Q: What is the target?

A: It is the CRISPR-associated endoribonuclease Cas2. The site spans a largely hydrophobic strand surface, adjoining loops and a short helical stretch near the end of the chain.

Q: The target sequence is: MYVIVVYDVEQARVAKVCKYLRRYLHWVQNSAFEGEITEAQLEKLKSGLKKIVDPDCDSIYIYRLPQERYLHKEVIGQKKANLEQFLD
The starting binder is: SEEEWKREAKRAIRELERLERKIEEEVKEQYEKGNTERLVEAAVILFKIDKLIGLLEEILSEGEEEKFRRLQKYVEEFKKDTKEFLEKIEKENQ
How do they meet?

A: The binder's second helix lies across the strands, flanked by its first and third helices. All structures and binding effects here come from computation, not measurement.

Q: Does p.Glu29Val leave the binder's predicted affinity intact?

A: No, predicted affinity actually increases. Neither glutamate nor valine at this first-helix position keeps in contact with the target. Elsewhere, binder Val40 gains target Ile4 and binder Lys28 loses target Arg69, but the contacts don't explain the improvement. The mutation is carried forward.

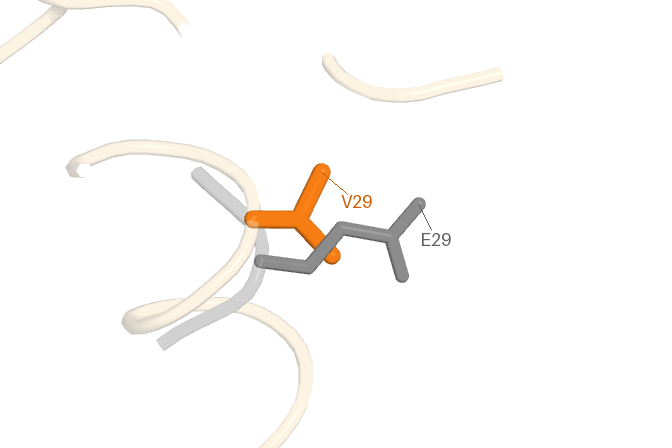
Close-up of p.Glu29Val, with the old side chain gray and the new one orange; target residues, blue in these views, are too distant to appear. These views use one predicted model apiece and draw its polar contacts as dashes; the description keeps to bonds found in a majority of the models.

Q: How does binding shift, if at all, with p.Arg21His?

A: Predicted binding hardly shifts. This first-helix position has no lasting hold on the target with either residue, which probably explains its tolerance. The best design so far keeps arginine.

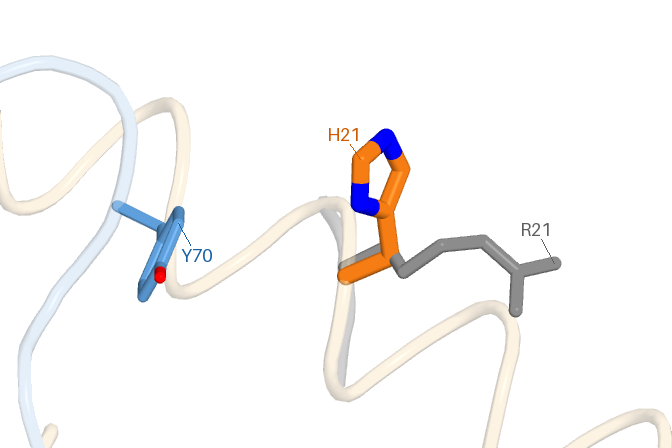
Close-up of p.Arg21His with target Tyr70.

Q: Does p.Phe47Gln weaken or strengthen the association?

A: It weakens it in the model. In the binder's second helix, Phe47 rests against target Val6, Asp8, Ser59 and Tyr61, with a backbone hydrogen bond to Tyr63. Glutamine keeps that bond but loses Asp8 and Ser59, suggesting that a slimmer, polar side chain covers this surface less well. Binder Lys51 also trades several contacts for a salt bridge to target Asp8. Phenylalanine stays.

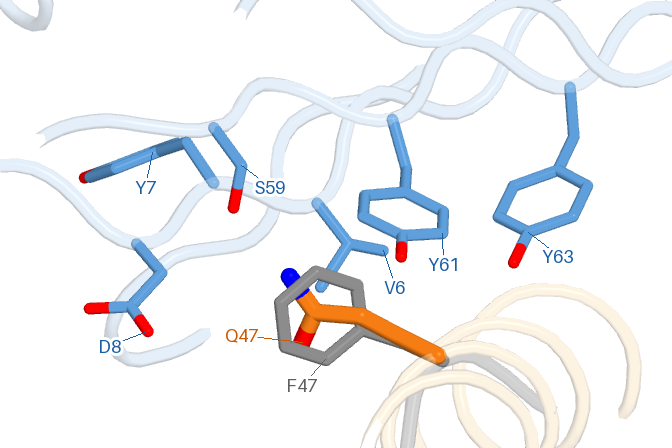
Close-up of p.Phe47Gln with target Val6, Tyr7, Asp8, Ser59, Tyr61 and Tyr63.

Q: Does affinity survive p.Arg70Gly?

A: No, predicted affinity drops sharply. From the third helix, binder Arg70 leans on target Leu83 and Leu87, whereas glycine only grazes Leu87. Binder Leu55 also loses target Ala81 and Asn82. Removing the side chain probably costs packing, and glycine may loosen the helix too. Arginine stays.

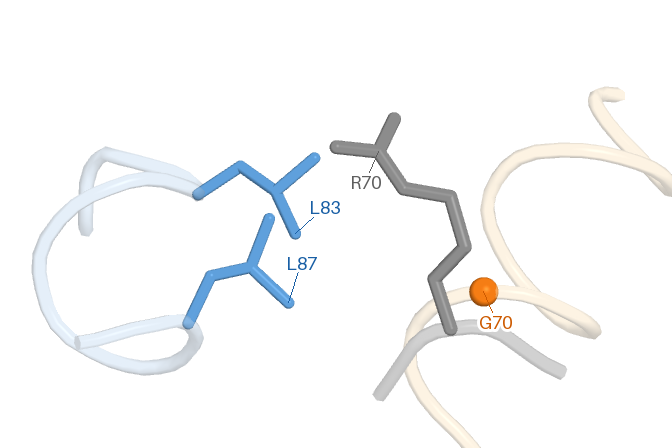
Close-up of p.Arg70Gly with target Leu83 and Leu87.

Q: Can you tell me how binding shifts with p.Tyr31Phe?

A: It stays about level in the prediction. Either ring at this first-helix position nestles against target Tyr2, Leu65 and Pro66, so the hydroxyl appears dispensable. With nothing gained, tyrosine is retained.

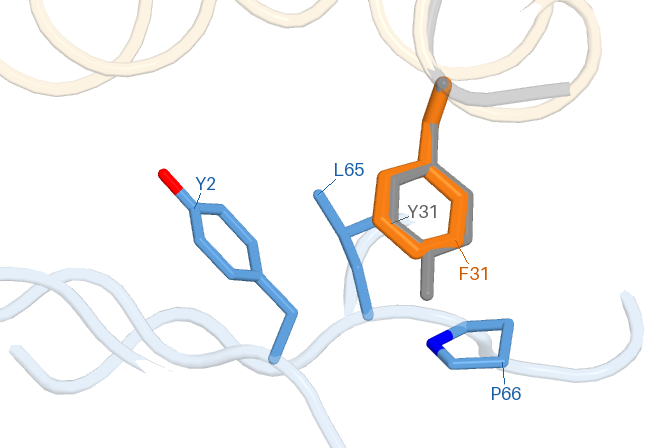
Close-up of p.Tyr31Phe with target Tyr2, Leu65 and Pro66.

Q: Is the association weaker or stronger with p.Leu71Tyr?

A: It is predicted to be weaker. Binder Leu71, in the third helix, meets target Leu83 and Phe86, while tyrosine meets Leu87 instead. Binder Lys67 and Arg70 lose target Leu83 as well. The larger ring seems to disturb the fit against the target's helical stretch, and leucine stays.

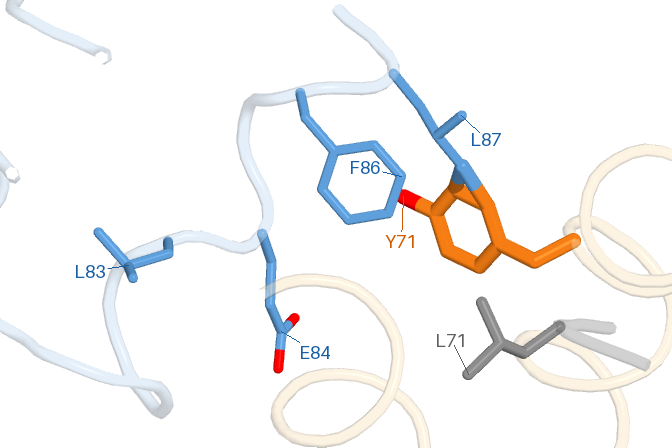
Close-up of p.Leu71Tyr with target Leu83, Glu84, Phe86 and Leu87.

Q: Does p.Ala43Ser leave affinity intact?

A: No, predicted affinity falls steeply. Binder Ala43, in the second helix, tucks against target Ile4 and Tyr63. With serine, the binder cannot be placed reliably, so its new contacts are unknown. A hydroxyl may be costly in such hydrophobic surroundings. Alanine is kept.

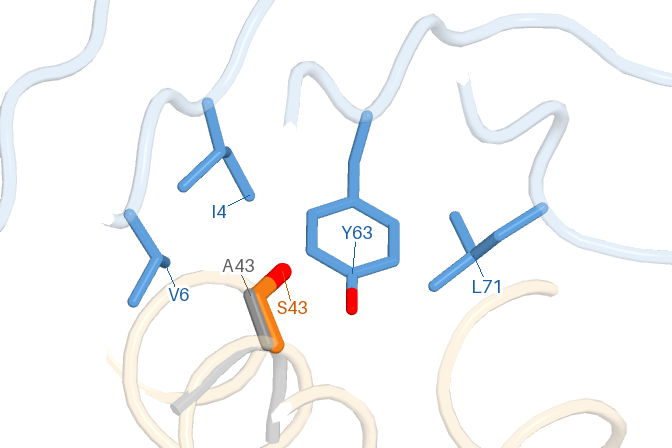
Close-up of p.Ala43Ser, laid onto the earlier design's pose, with target Ile4, Val6, Tyr63 and Leu71.

Q: Which way does binding move, if at all, with p.Arg70Phe?

A: The prediction shifts downward, though less than with glycine. Phenylalanine reaches target Leu83 and Leu87 just as arginine does, so the contacts don't account for the loss. Hydrophobic bulk alone apparently cannot replace arginine, which stays.

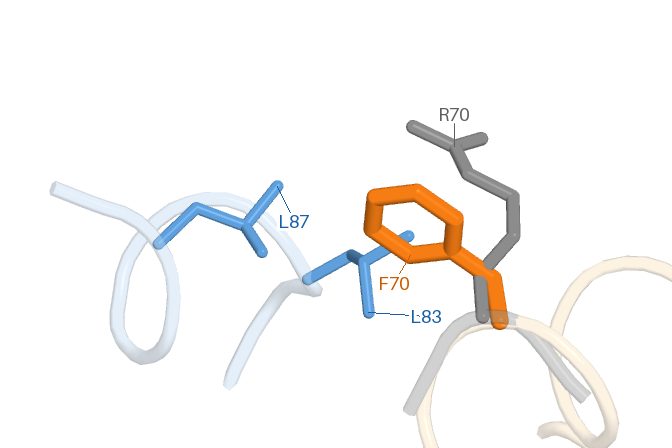
Close-up of p.Arg70Phe with target Leu83 and Leu87.

Q: Does p.Glu24Asp weaken or strengthen the association?

A: It does neither appreciably in the model. Glu24, in the binder's first helix, has no persistent partner on the target, while aspartate touches target Tyr70. Binder Glu25 gains a salt bridge to target Arg69, and binder Lys51 loses target Phe86. The added contacts bring no net benefit, so glutamate remains.

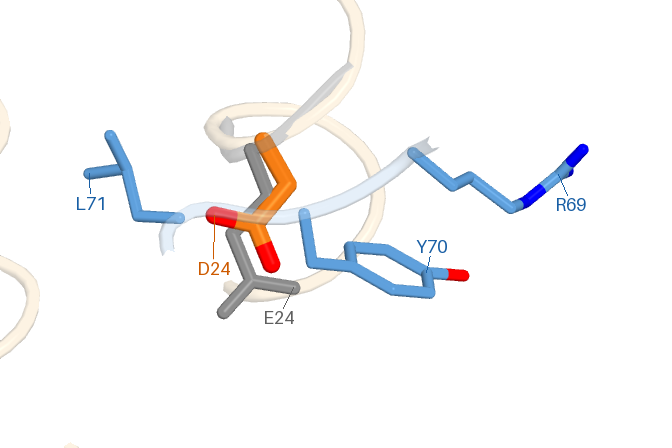
Close-up of p.Glu24Asp with target Arg69, Tyr70 and Leu71.

Q: Is affinity preserved with p.Thr36Arg?

A: Predicted affinity actually rises. Near the start of the second helix, binder Thr36 only brushes target Tyr2. Arginine lies against that ring and forms a salt bridge with target Glu36, so its reach and charge plausibly help. The binder's first helix also engages more, with Glu24 meeting target Leu71, Val27 meeting target Leu65, and Lys28 hydrogen bonding to the backbone of target Arg69. The mutation joins Val29 in the best design so far.

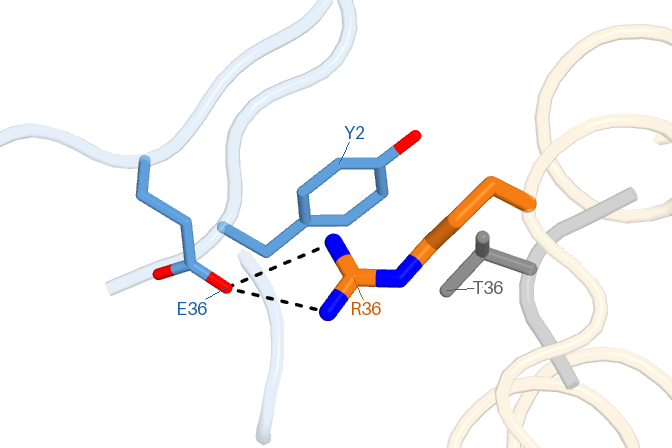
Close-up of p.Thr36Arg with target Tyr2 and Glu36.

Q: How does binding respond to p.Leu46Trp?

A: It shifts far downward in the prediction. Binder Leu46, in the second helix, sits against target Tyr63. Tryptophan keeps that contact and adds target Leu71, but binder Glu24, Tyr31 and Asp50 lose their packing with target Leu71, Pro66 and Lys73, respectively. Despite some gains elsewhere, the bulky ring probably crowds the interface. Leucine stays.

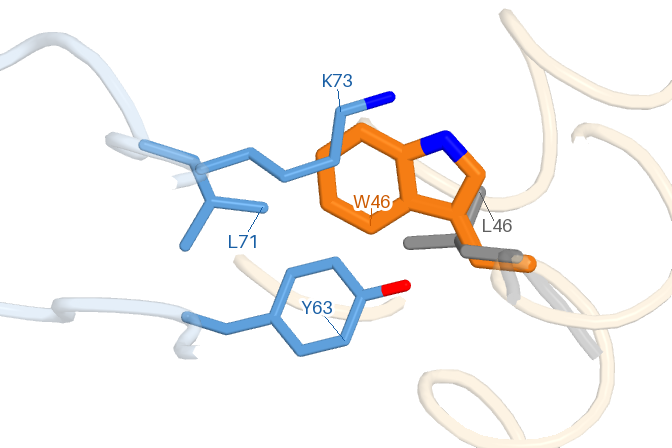
Close-up of p.Leu46Trp with target Tyr63, Leu71 and Lys73.

Q: Does p.Ala43Phe loosen or tighten the association?

A: It is expected to loosen it. Phenylalanine keeps alanine's partners, target Ile4 and Tyr63, and adds Leu65 and Leu71. However, binder Leu46 loses its contact with target Tyr63, and binder Phe47 loses its backbone hydrogen bond there. Taken with serine's larger drop, this suggests the position needs to be both nonpolar and small. Alanine remains.

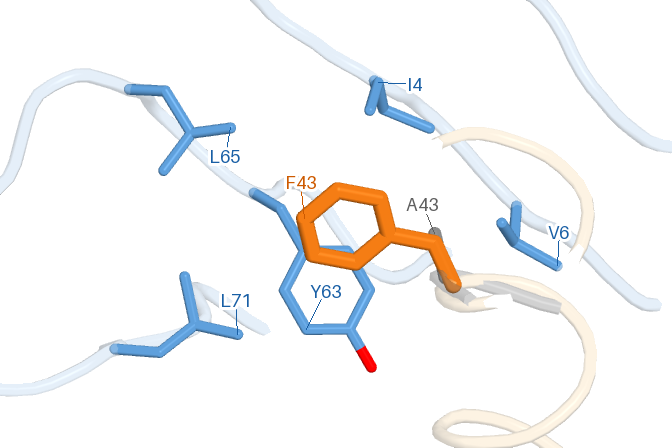
Close-up of p.Ala43Phe with target Ile4, Val6, Tyr63, Leu65 and Leu71.

Q: Does p.Phe47Ile leave affinity intact?

A: No, predicted affinity drops heavily. Isoleucine touches target Val6, Tyr61 and Tyr63, but gives up phenylalanine's contacts with Tyr7 and Asp8 and the backbone hydrogen bond to Tyr63. Binder Asp50 also lets go of target Tyr61. Since polar glutamine and hydrophobic isoleucine both fall short, the ring's shape and reach probably matter. Phenylalanine is kept.

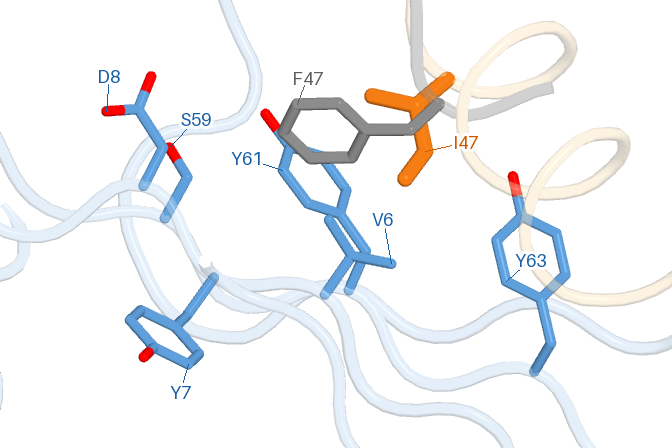
Close-up of p.Phe47Ile with target Val6, Tyr7, Asp8, Ser59, Tyr61 and Tyr63.

Q: What shift, if any, comes with p.Lys51Val?

A: The model gives a large downward shift. From the second helix, binder Lys51 lies along target Tyr61, Lys79 and Ala81, hydrogen bonding to Ser59 and the backbone of Gln78 and Lys79. Valine touches only target Phe86. It lacks both the length and the amino group, which likely explains the loss. Lysine stays.

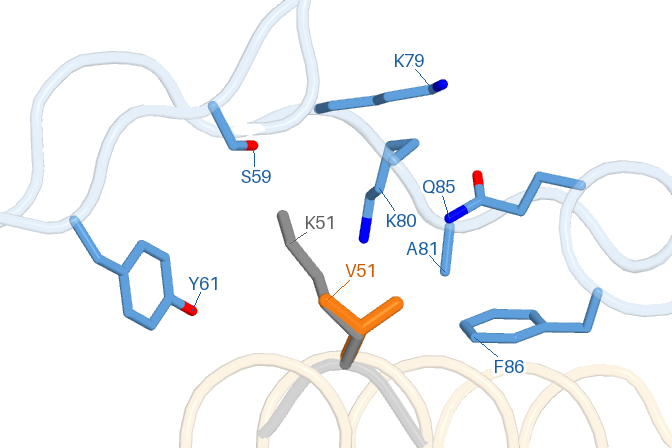
Close-up of p.Lys51Val with target Ser59, Tyr61, Lys79, Lys80, Ala81, Gln85 and Phe86.

Q: Does p.Asp50Gln weaken or strengthen the association?

A: It strengthens the predicted association. Binder Asp50, in the second helix, hydrogen bonds to target Tyr61 and forms a salt bridge with Lys73. Glutamine hydrogen bonds to target Tyr63 instead, still resting against Lys73. The longer, neutral side chain may sit more comfortably among these tyrosines. Binder Leu39 gains target Ile4 and binder Leu55 regains target Ala81, while some contacts go, including binder Arg36's salt bridge. The mutation is carried forward.

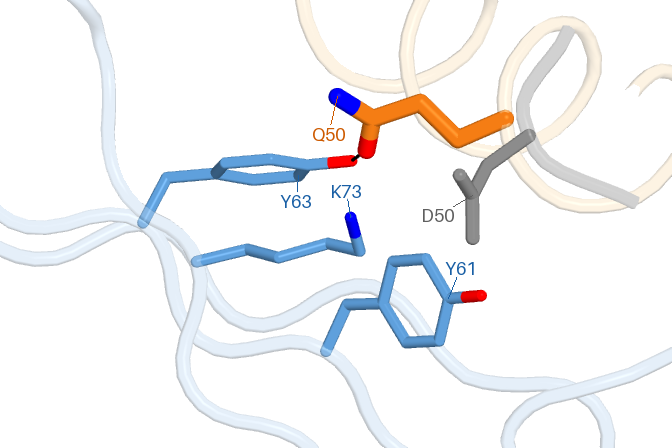
Close-up of p.Asp50Gln with target Tyr61, Tyr63 and Lys73.

Q: Does affinity hold with p.Glu24Ser?

A: Yes, predicted affinity is essentially intact. Binder Glu24 now rests on target Leu71, which serine only skims, while binder Leu46 picks up that leucine and binder Lys51 pairs with target Asp8. As aspartate is also tolerated, this position seems to contribute little. Glutamate is retained.

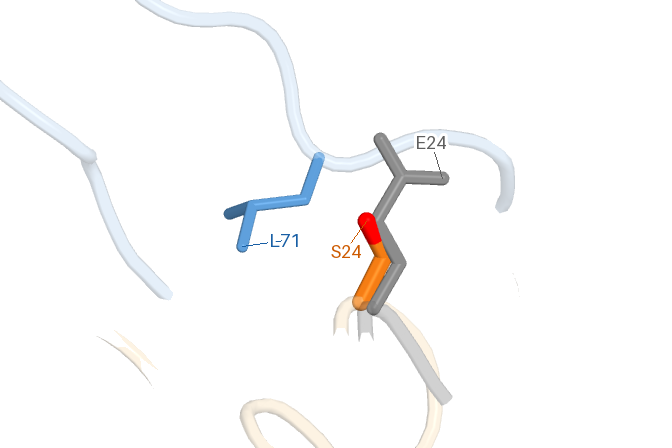
Close-up of p.Glu24Ser with target Leu71.

Q: Which design is best overall?

A: The one combining p.Glu29Val, p.Thr36Arg and p.Asp50Gln. It is predicted to bind far better than the starting binder, and its interface is modelled with confidence.

Its sequence is: SEEEWKREAKRAIRELERLERKIEEEVKVQYEKGNRERLVEAAVILFKIQKLIGLLEEILSEGEEEKFRRLQKYVEEFKKDTKEFLEKIEKENQ

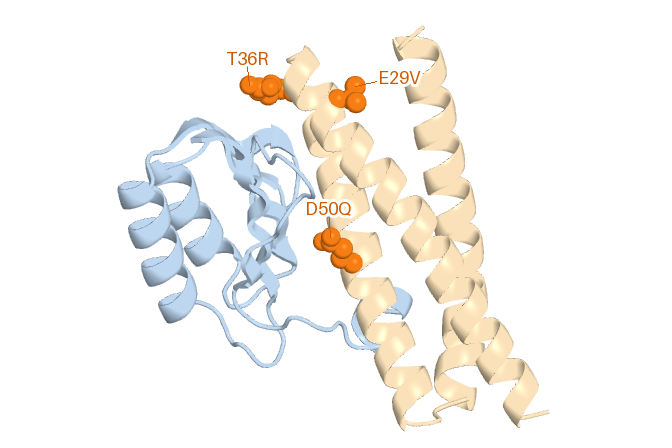
The whole final complex, with the target pale blue, the binder pale orange and the side chains that differ from the start as orange spheres.

Q: What does this target want from a binder?

A: The predictions favor a closely fitted second helix, with small, nonpolar Ala43 against target Ile4, moderately sized Leu46 against target Tyr63, and aromatic Phe47 across the strands. Long side chains with polar tips suit binder positions 36, 50 and 51: arginine beside target Tyr2, glutamine bonding to target Tyr63, and lysine reaching target Ser59.

On the flanks, they favor binder Arg70 and Leu71 against the target's helical stretch and accept either tyrosine or phenylalanine at binder position 31. Binder Val29 helps for reasons that remain unclear, while positions 21 and 24 tolerate the replacements tried.

They argue against polarity at binder position 43, large rings at 43, 46, 70 or 71, losing the ring at 47, and cutting back the side chains at 51 or 70. In these models, extra contacts are a poor trade when they displace those of neighboring residues.